Minibinder design against the xanthomonalisin PKD domain

The binder covered a face of the PKD domain of Xanthomonas sp. xanthomonalisin made of strands and their adjoining loops, a surface rich in threonine, serine, alanine and glycine. The starting design was a helical minibinder of 66 residues.

Target: TNAPPVANFSVATTGLVATFTDSSTDSDGSIASHAWTFGDGSTSTATSPSHTYSAAGTYSVAETVTDNAGATSTKTSSVTVSSSGGTG

Starting design: SEVRRAFAKKLLEVLAKSEEKFAKNPNSPKMRELNQRLIDVMELAQYDVAEALKLLEELEKAIEEQ

This is the structural model for those sequences.
């Protein structure tokens, strides 16, 4: 039986920049690839990407991880960035 | 399966095309819509990879038309 991977990530934002940290797991194997969509039309295949949005807003972000057998897992999250960051 | 591997390969190809189109027109509301459709396809693949592949091929064409 093929155990699929489990997608997971965290995000930190500063202004228009979102920094993603992959924490995906696969109990029976290794993850072969990462696929990211950032909700603004941009994508990445990096393991832990950093993305700069051109405008403030709330974006739907998804990570799909794939093992060597082609099994996938997808996690989505809403990410909010602002053009005028303040301390608070 | 062969369909699962085909989906995984096509997904990476579609991501690359999406990024290419984004670079040419980064403020496109249509590209944002297509990105959401891509997310939906990515989630569908966990349940029905054959249907997800079909939709991914249709999405690829839509992205190319941008």
């Amino acid at each position: 039986t093929n155990a699929p991977p489990v997608a997971n990530f965290s995000v930190a934002t500063t202004g228009l920049v979102a920094t993603f940290t992959d924490s995906s797991t696969d109990s029976d194997g290794s993850i072969a690839s990462h696929a990211w969509t950032f909700g603004d039309g941009s994508t990445s295949t990096a393991t832990s990407p950093s993305h700069t949005y051109s405008a403030a807003g709330t974006y739907s972000v998804a990570e799909t991880v794939t093992d060597n057998a082609g099994a996938t897992s997808t996690k989505t999250s809403s990410v909010t960035v602002s053009s005028s960051g303040g301390t608070g | 399966s062969e369909v699962r591997r085909a989906f995984a390969k096509k997904l990476l190809e579609v991501l690359a095309k999406s990024e290419e189109k984004f670079a040419k027109n980064p403020n496109s509301p249509k590209m944002r819509e297509l990105n959401q459709r891509l997310i939906d396809v990515m989630e569908l693949a966990q349940y029905d990879v054959a249907e997800a592949l079909k939709l991914l091929e249709e999405l690829e064409k839509a992205i190319e038309e941008q």

All structures and verdicts on binding came from prediction, with no experiment behind them. Each step changed the reference, the best design up to that point. Changed residues belong to the binder, and the residues they touched belong to the target.

1. L15I and S18A altered helix 1, where Leu15 lay against Ala35 and Thr43 and Ser18 hydrogen-bonded to the Gly41 backbone. The design came out ahead in the prediction and became the reference. Ile15 kept those contacts and added Ser44 and Thr45, while Ala18 only grazed the target. Broader coverage by the branched isoleucine may have outweighed the lost hydrogen bond.

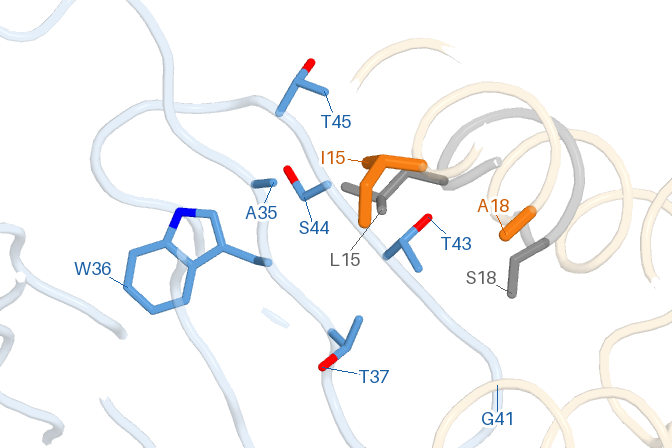
L15I and S18A near target Ala35, Gly41, Thr43 and Thr45, with old side chains gray, new ones orange and the target blue. Throughout, dashed lines are the polar contacts of just the one model drawn; only those that persist from model to model count as bonds in the text.

2. L12S and F22M replaced a leucine resting on Ser33 and a phenylalanine covering Asp40, Gly41 and Ser42. The pair was expected to hurt. Ser12 made little contact and Met22 reached only Gly41, so reduced packing was the likely cost.

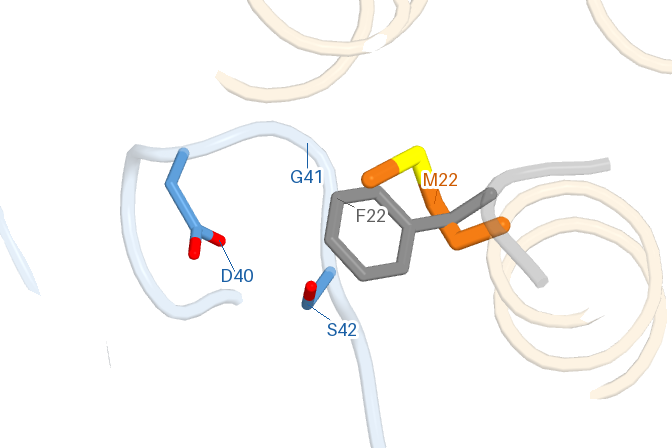
F22M beside target Asp40, Gly41 and Ser42.

3. E19Y and L38E changed Glu19, hydrogen-bonded to Ser42 and Thr43, and Leu38, which sat on Thr37. A much weaker binder was expected, with no reliable placement on the target. The ring may have crowded the loop, or the new charge may have been buried.

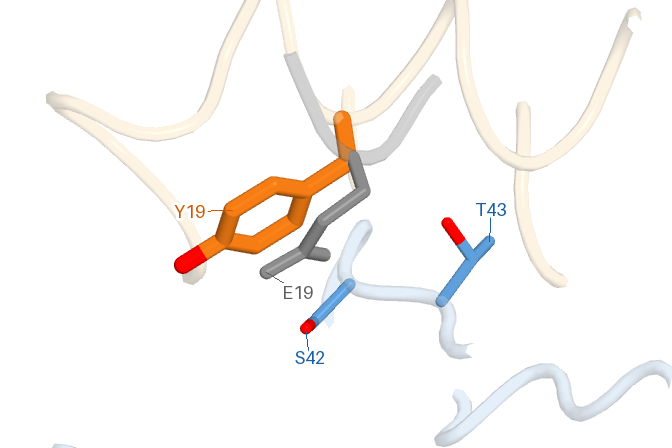
E19Y, overlaid on the earlier pose, near target Ser42 and Thr43.

4. A18L and E43Y enlarged Ala18, which skimmed Gly41 and Thr43, and Glu43, which hydrogen-bonded to Thr76. The variant fell far behind in the prediction. Leu18 touched Thr43 and Tyr43 lay on Thr76 without the hydrogen bond, while binder Asn35 lost its bonds to the Phe38 and Gly41 backbone. Added bulk possibly pushed the binder off the loop.

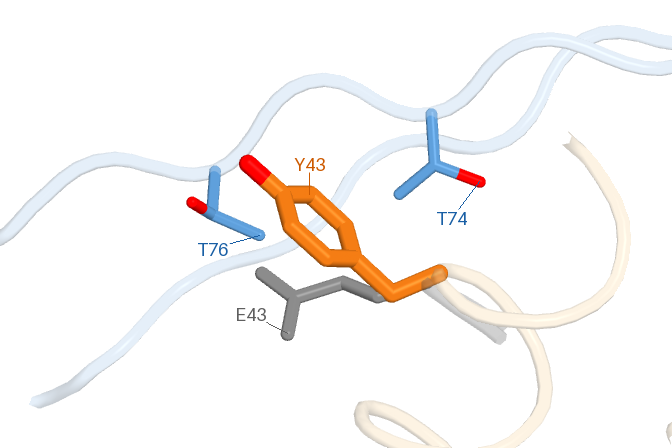
E43Y beside target Thr74 and Thr76.

5. L12F and N35E replaced the leucine on Ser33 and an asparagine hydrogen-bonded along the backbone from Phe38 to Ser42. They were expected to hurt badly. Phe12 added Thr45 and Glu35 still met the loop, but its negative charge sat near Asp40. Repulsion was a plausible cause, and binder Leu38 and Ile39 also lost packing.

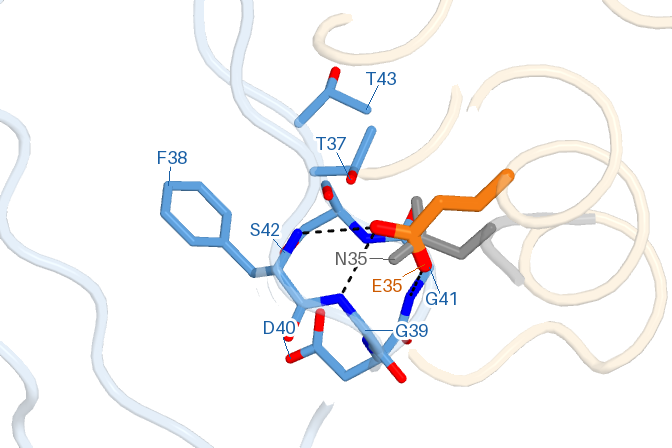
N35E against the target stretch from Thr37 to Thr43, including Asp40.

6. F7N and Q36I changed Phe7, which lay on Thr72, and Gln36, which only brushed Ser60. This design was expected to be a stronger binder, and both changes were kept. Neither new side chain made much contact, though binder Arg4 settled against Gly70. The contacts did not explain the gain.

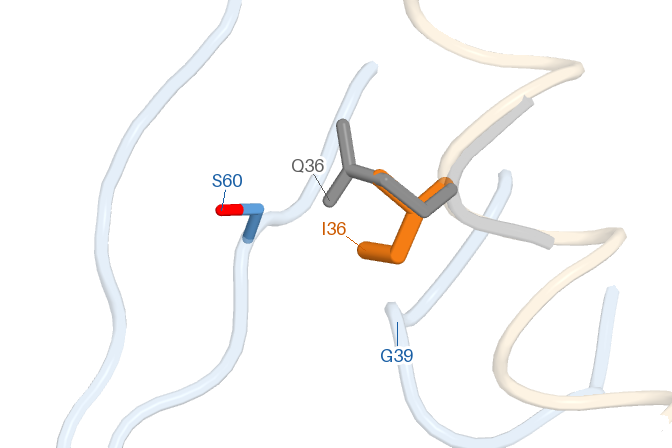
Q36I near target Gly39 and Ser60.

7. R4S and R32D removed arginines: Arg4 touched Gly70, and Arg32 lay against Asp40 and Tyr59 and hydrogen-bonded to the Gly39 backbone. The result came out far behind in the prediction, and its binding mode was uncertain. Putting an acid where a positive charge had faced Asp40 seemed the likelier problem.

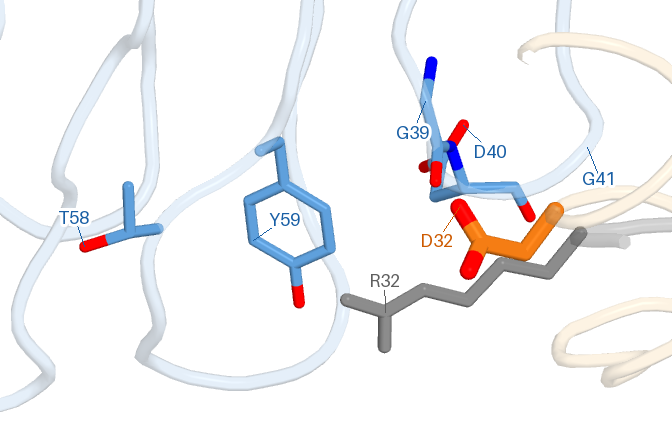
R32D, overlaid on the earlier pose, near target Gly39, Asp40 and Tyr59.

8. F22I and R32Q altered the ring over Asp40 to Ser42 and the arginine beside Asp40 and Tyr59. Far weaker binding was expected, and no convincing complex emerged. Losing the flat ring, the positive charge or both probably loosened the hold on this loop.

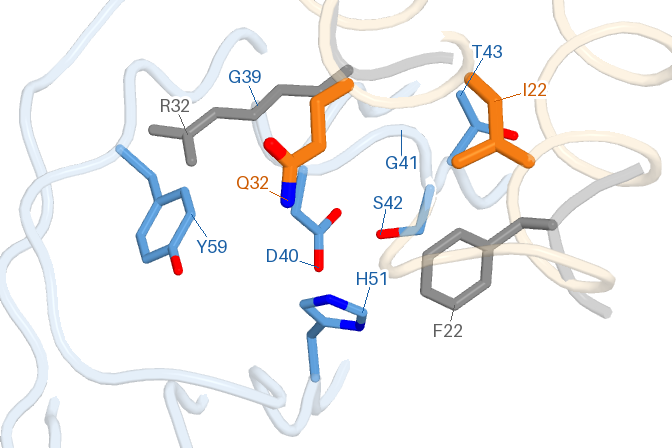
R32Q and F22I, overlaid on the earlier pose, near target Asp40, Gly41, Ser42 and Tyr59.

9. L11E and E43D changed Leu11, seated on Ala35 and Thr64, and shortened the glutamate bonded to Thr76. The prediction put this pair far behind, without a dependable pose. A carboxylate would be costly to bury against those methyl groups, and aspartate may have fallen short of Thr76.

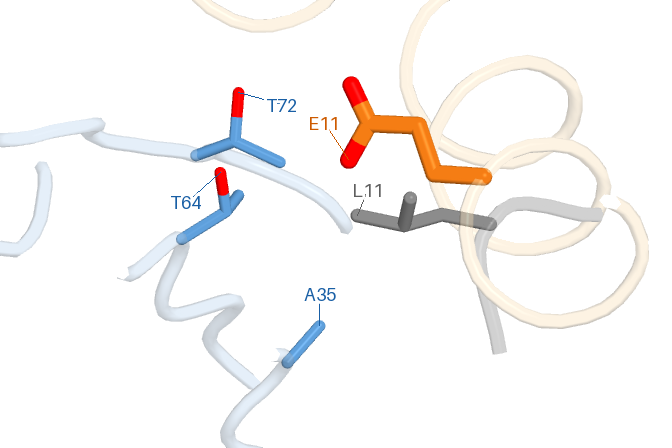
L11E beside target Ala35, Thr64 and Thr72.

10. L12I and E43Q were conservative swaps at the contacts with Ser33 and Thr76. A weaker binder was expected. Ile12 still touched Ser33, but Gln43 rested on Thr76 without hydrogen-bonding, and binder Arg32 lost its bond to Gly39. A neutral amide may have been a poorer partner for the threonine hydroxyl.

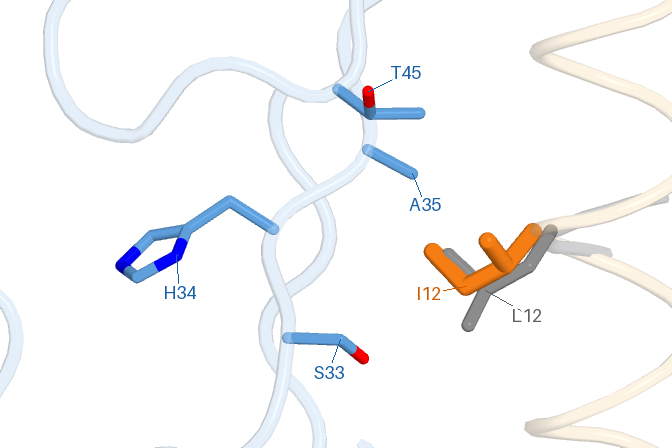
L12I near target Ser33, Ala35 and Thr45.

11. F22Y added a hydroxyl to the ring over Asp40 to Ser42, and L38P replaced the leucine on Thr37. Together they were expected to hurt severely, and the binder could not be placed with confidence. Proline probably disrupted helix 2, which left the tyrosine hard to judge.

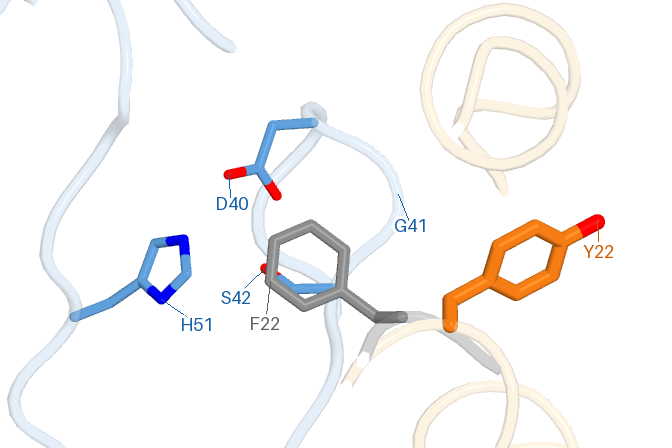
F22Y, overlaid on the earlier pose, near target Asp40, Gly41, Ser42 and His51.

12. E19S and M42Q changed Glu19, whose backbone bonded to Thr43, and Met42, which lay across Thr37, Ala62 and Thr64. The changes were expected to help, and this design became the reference. Ser19 hydrogen-bonded to both the side chain and backbone of Thr43, and Gln42 to Thr37 and Thr64, while binder Ile39 gained Thr37 and Val61. Pairing with threonine hydroxyls likely contributed.

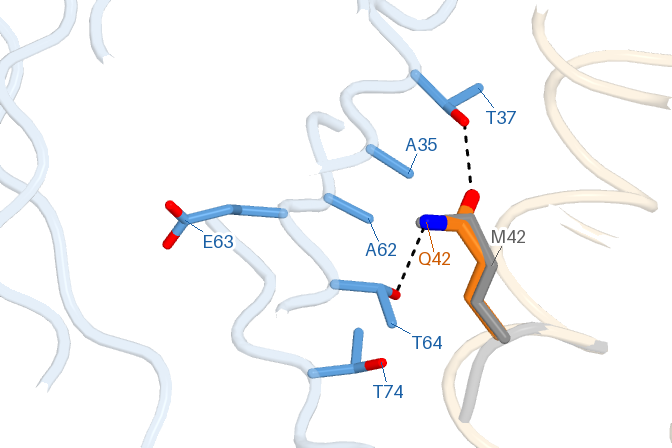
M42Q among target Thr37, Ala62, Thr64 and Thr74.

13. L12Y and R32L replaced the leucine on Ser33 and the arginine against Asp40 and Tyr59. The design was expected to be a far weaker binder and had no trustworthy pose. As with aspartate and glutamine, leucine left Asp40 without a positive neighbour, though the bulk of Tyr12 could also have mattered.

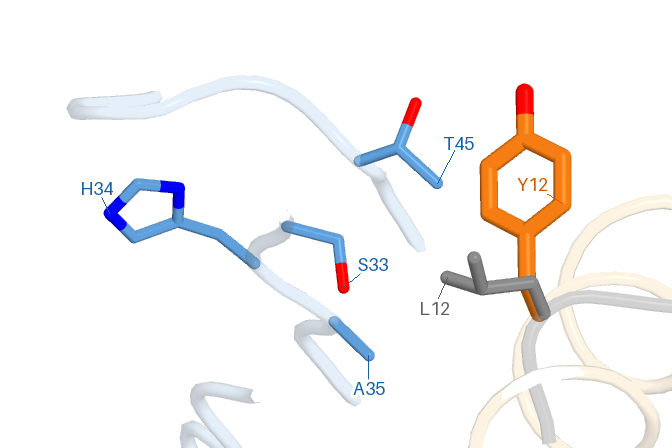
L12Y, overlaid on the earlier pose, near target Ser33, Ala35 and Thr45.

14. S1F and A18T changed Ser1, which grazed Ala69, and Ala18, now resting on Thr43. The variant came out behind in the prediction. Phe1 found no lasting contact, Thr18 stayed on Thr43, and binder Phe22 and Gln46 lost Asp40 and Ser73, respectively. As with leucine, position 18 may have lacked room.

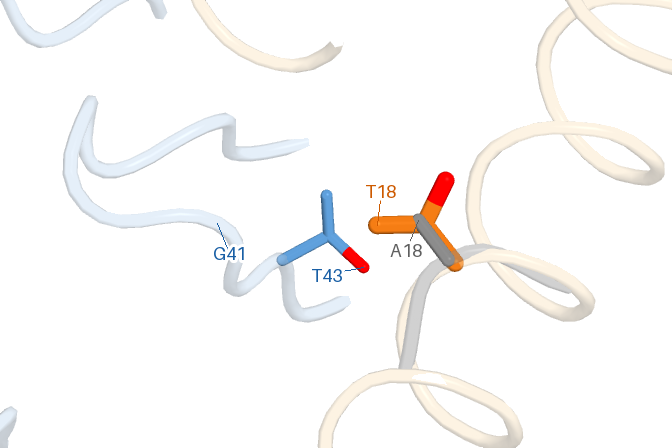
A18T beside target Gly41 and Thr43.

15. A8R and I39M lengthened Ala8, slightly in touch with Thr66 and Gly70, and Ile39, which fitted against Thr37, Ser60, Val61 and Ala62. The pair was expected to hurt greatly, and the docking became uncertain. Either long side chain could have overfilled the space against this shallow face.

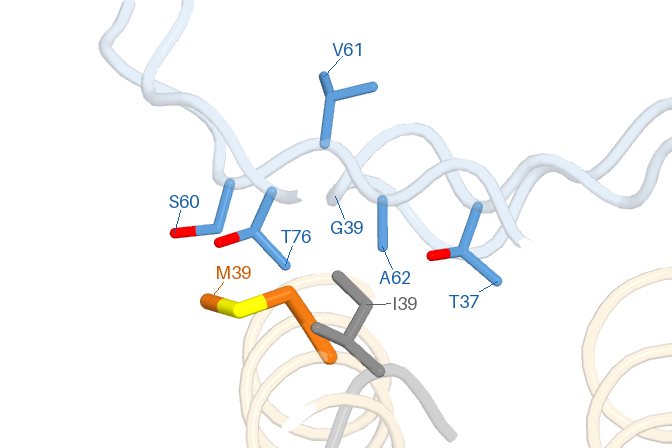
I39M near target Thr37, Ser60, Val61 and Ala62.

16. Q42M reverted the glutamine bonded to Thr37 and Thr64, and E65A changed a helix 3 residue with no lasting target contact. The prediction placed the design behind the reference. Met42 packed as before but lacked those hydrogen bonds, and binder Ile39 lost Thr37 and Val61. Since Ala65 also stayed off the target, this suggested that Gln42 had contributed in step 12.

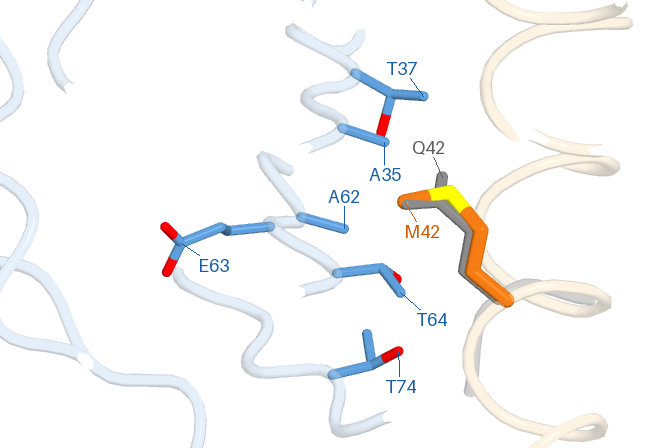
Q42M among target Thr37, Ala62, Thr64 and Thr74.

17. A18N and F22P replaced the alanine on Thr43 and the ring over Asp40 to Ser42. Much weaker binding was expected. Asn18 still touched Thr43, but Pro22 left the target, and binder Leu11 and Leu12 lost their original contacts. Helix 1 had apparently shifted, perhaps distorted by the proline.

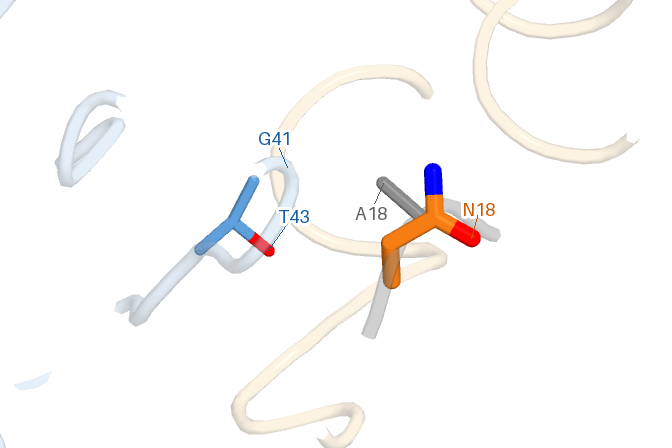
A18N beside target Gly41 and Thr43.

18. R4N and Q46L changed Arg4, by now only grazing Gly70, and Gln46, which lay on Ser73 and Thr74 and bonded to the Thr74 backbone. The design came out about level in the prediction, and the reference stayed. Asn4 remained marginal and Leu46 kept only Ser73. Both positions seemed tolerant, which pointed further to R32D as the problem in step 7.

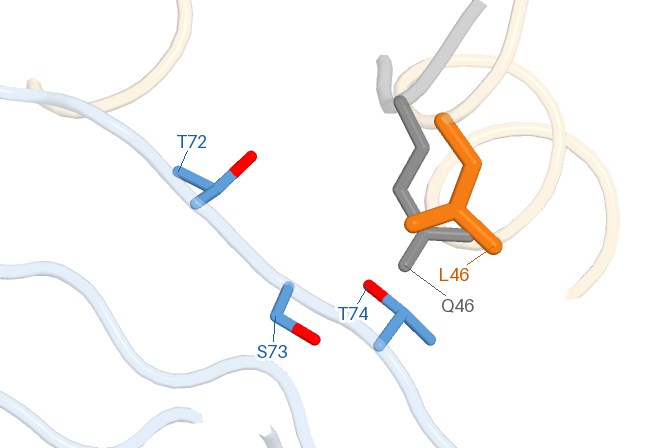
Q46L beside target Thr72, Ser73 and Thr74.

The best design was that of step 12, carrying F7N, L15I, S18A, E19S, Q36I and M42Q. It was expected to be a far stronger binder than the start, with a confidently predicted interface.

Final design: SEVRRANAKKLLEVIAKASEKFAKNPNSPKMRELNIRLIDVQELAQYDVAEALKLLEELEKAIEEQ

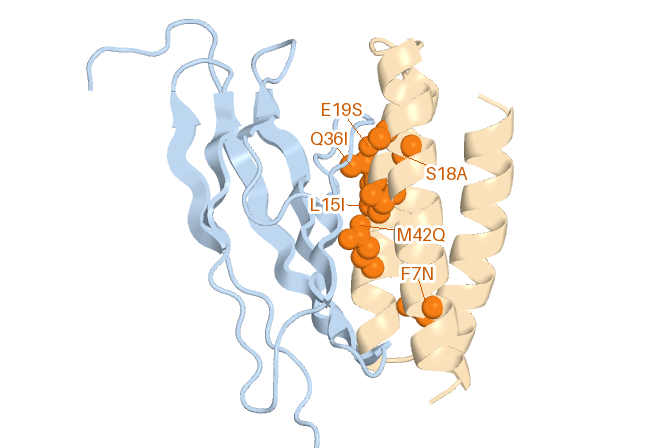
The final complex, with the target pale blue, the binder pale orange and side chains that differ from the start as orange spheres.

Because changes came in pairs, the preferences at single positions remained inferences. On the target's strands, the predictions favored aliphatic side chains: binder Leu11 and Ile15 around target Ala35, Leu12 on Ser33, and Leu38 and Ile39 around Thr37. They also favored hydrogen-bonding partners for the target's threonines: binder Ser19 for Thr43, Gln42 for Thr37 and Thr64, and Glu43 for Thr76. At the target loop around Asp40, they favored the flat ring of binder Phe22, the neutral amide of Asn35 along the backbone, the positive charge of Arg32 and a small alanine at position 18.

The predictions disfavored acids near target Asp40 or at binder positions 11 and 38, anything tried that was larger than alanine at 18, aromatic rings at 12, 19 and 43, longer side chains at 8 and 39, and proline in the contacting helices.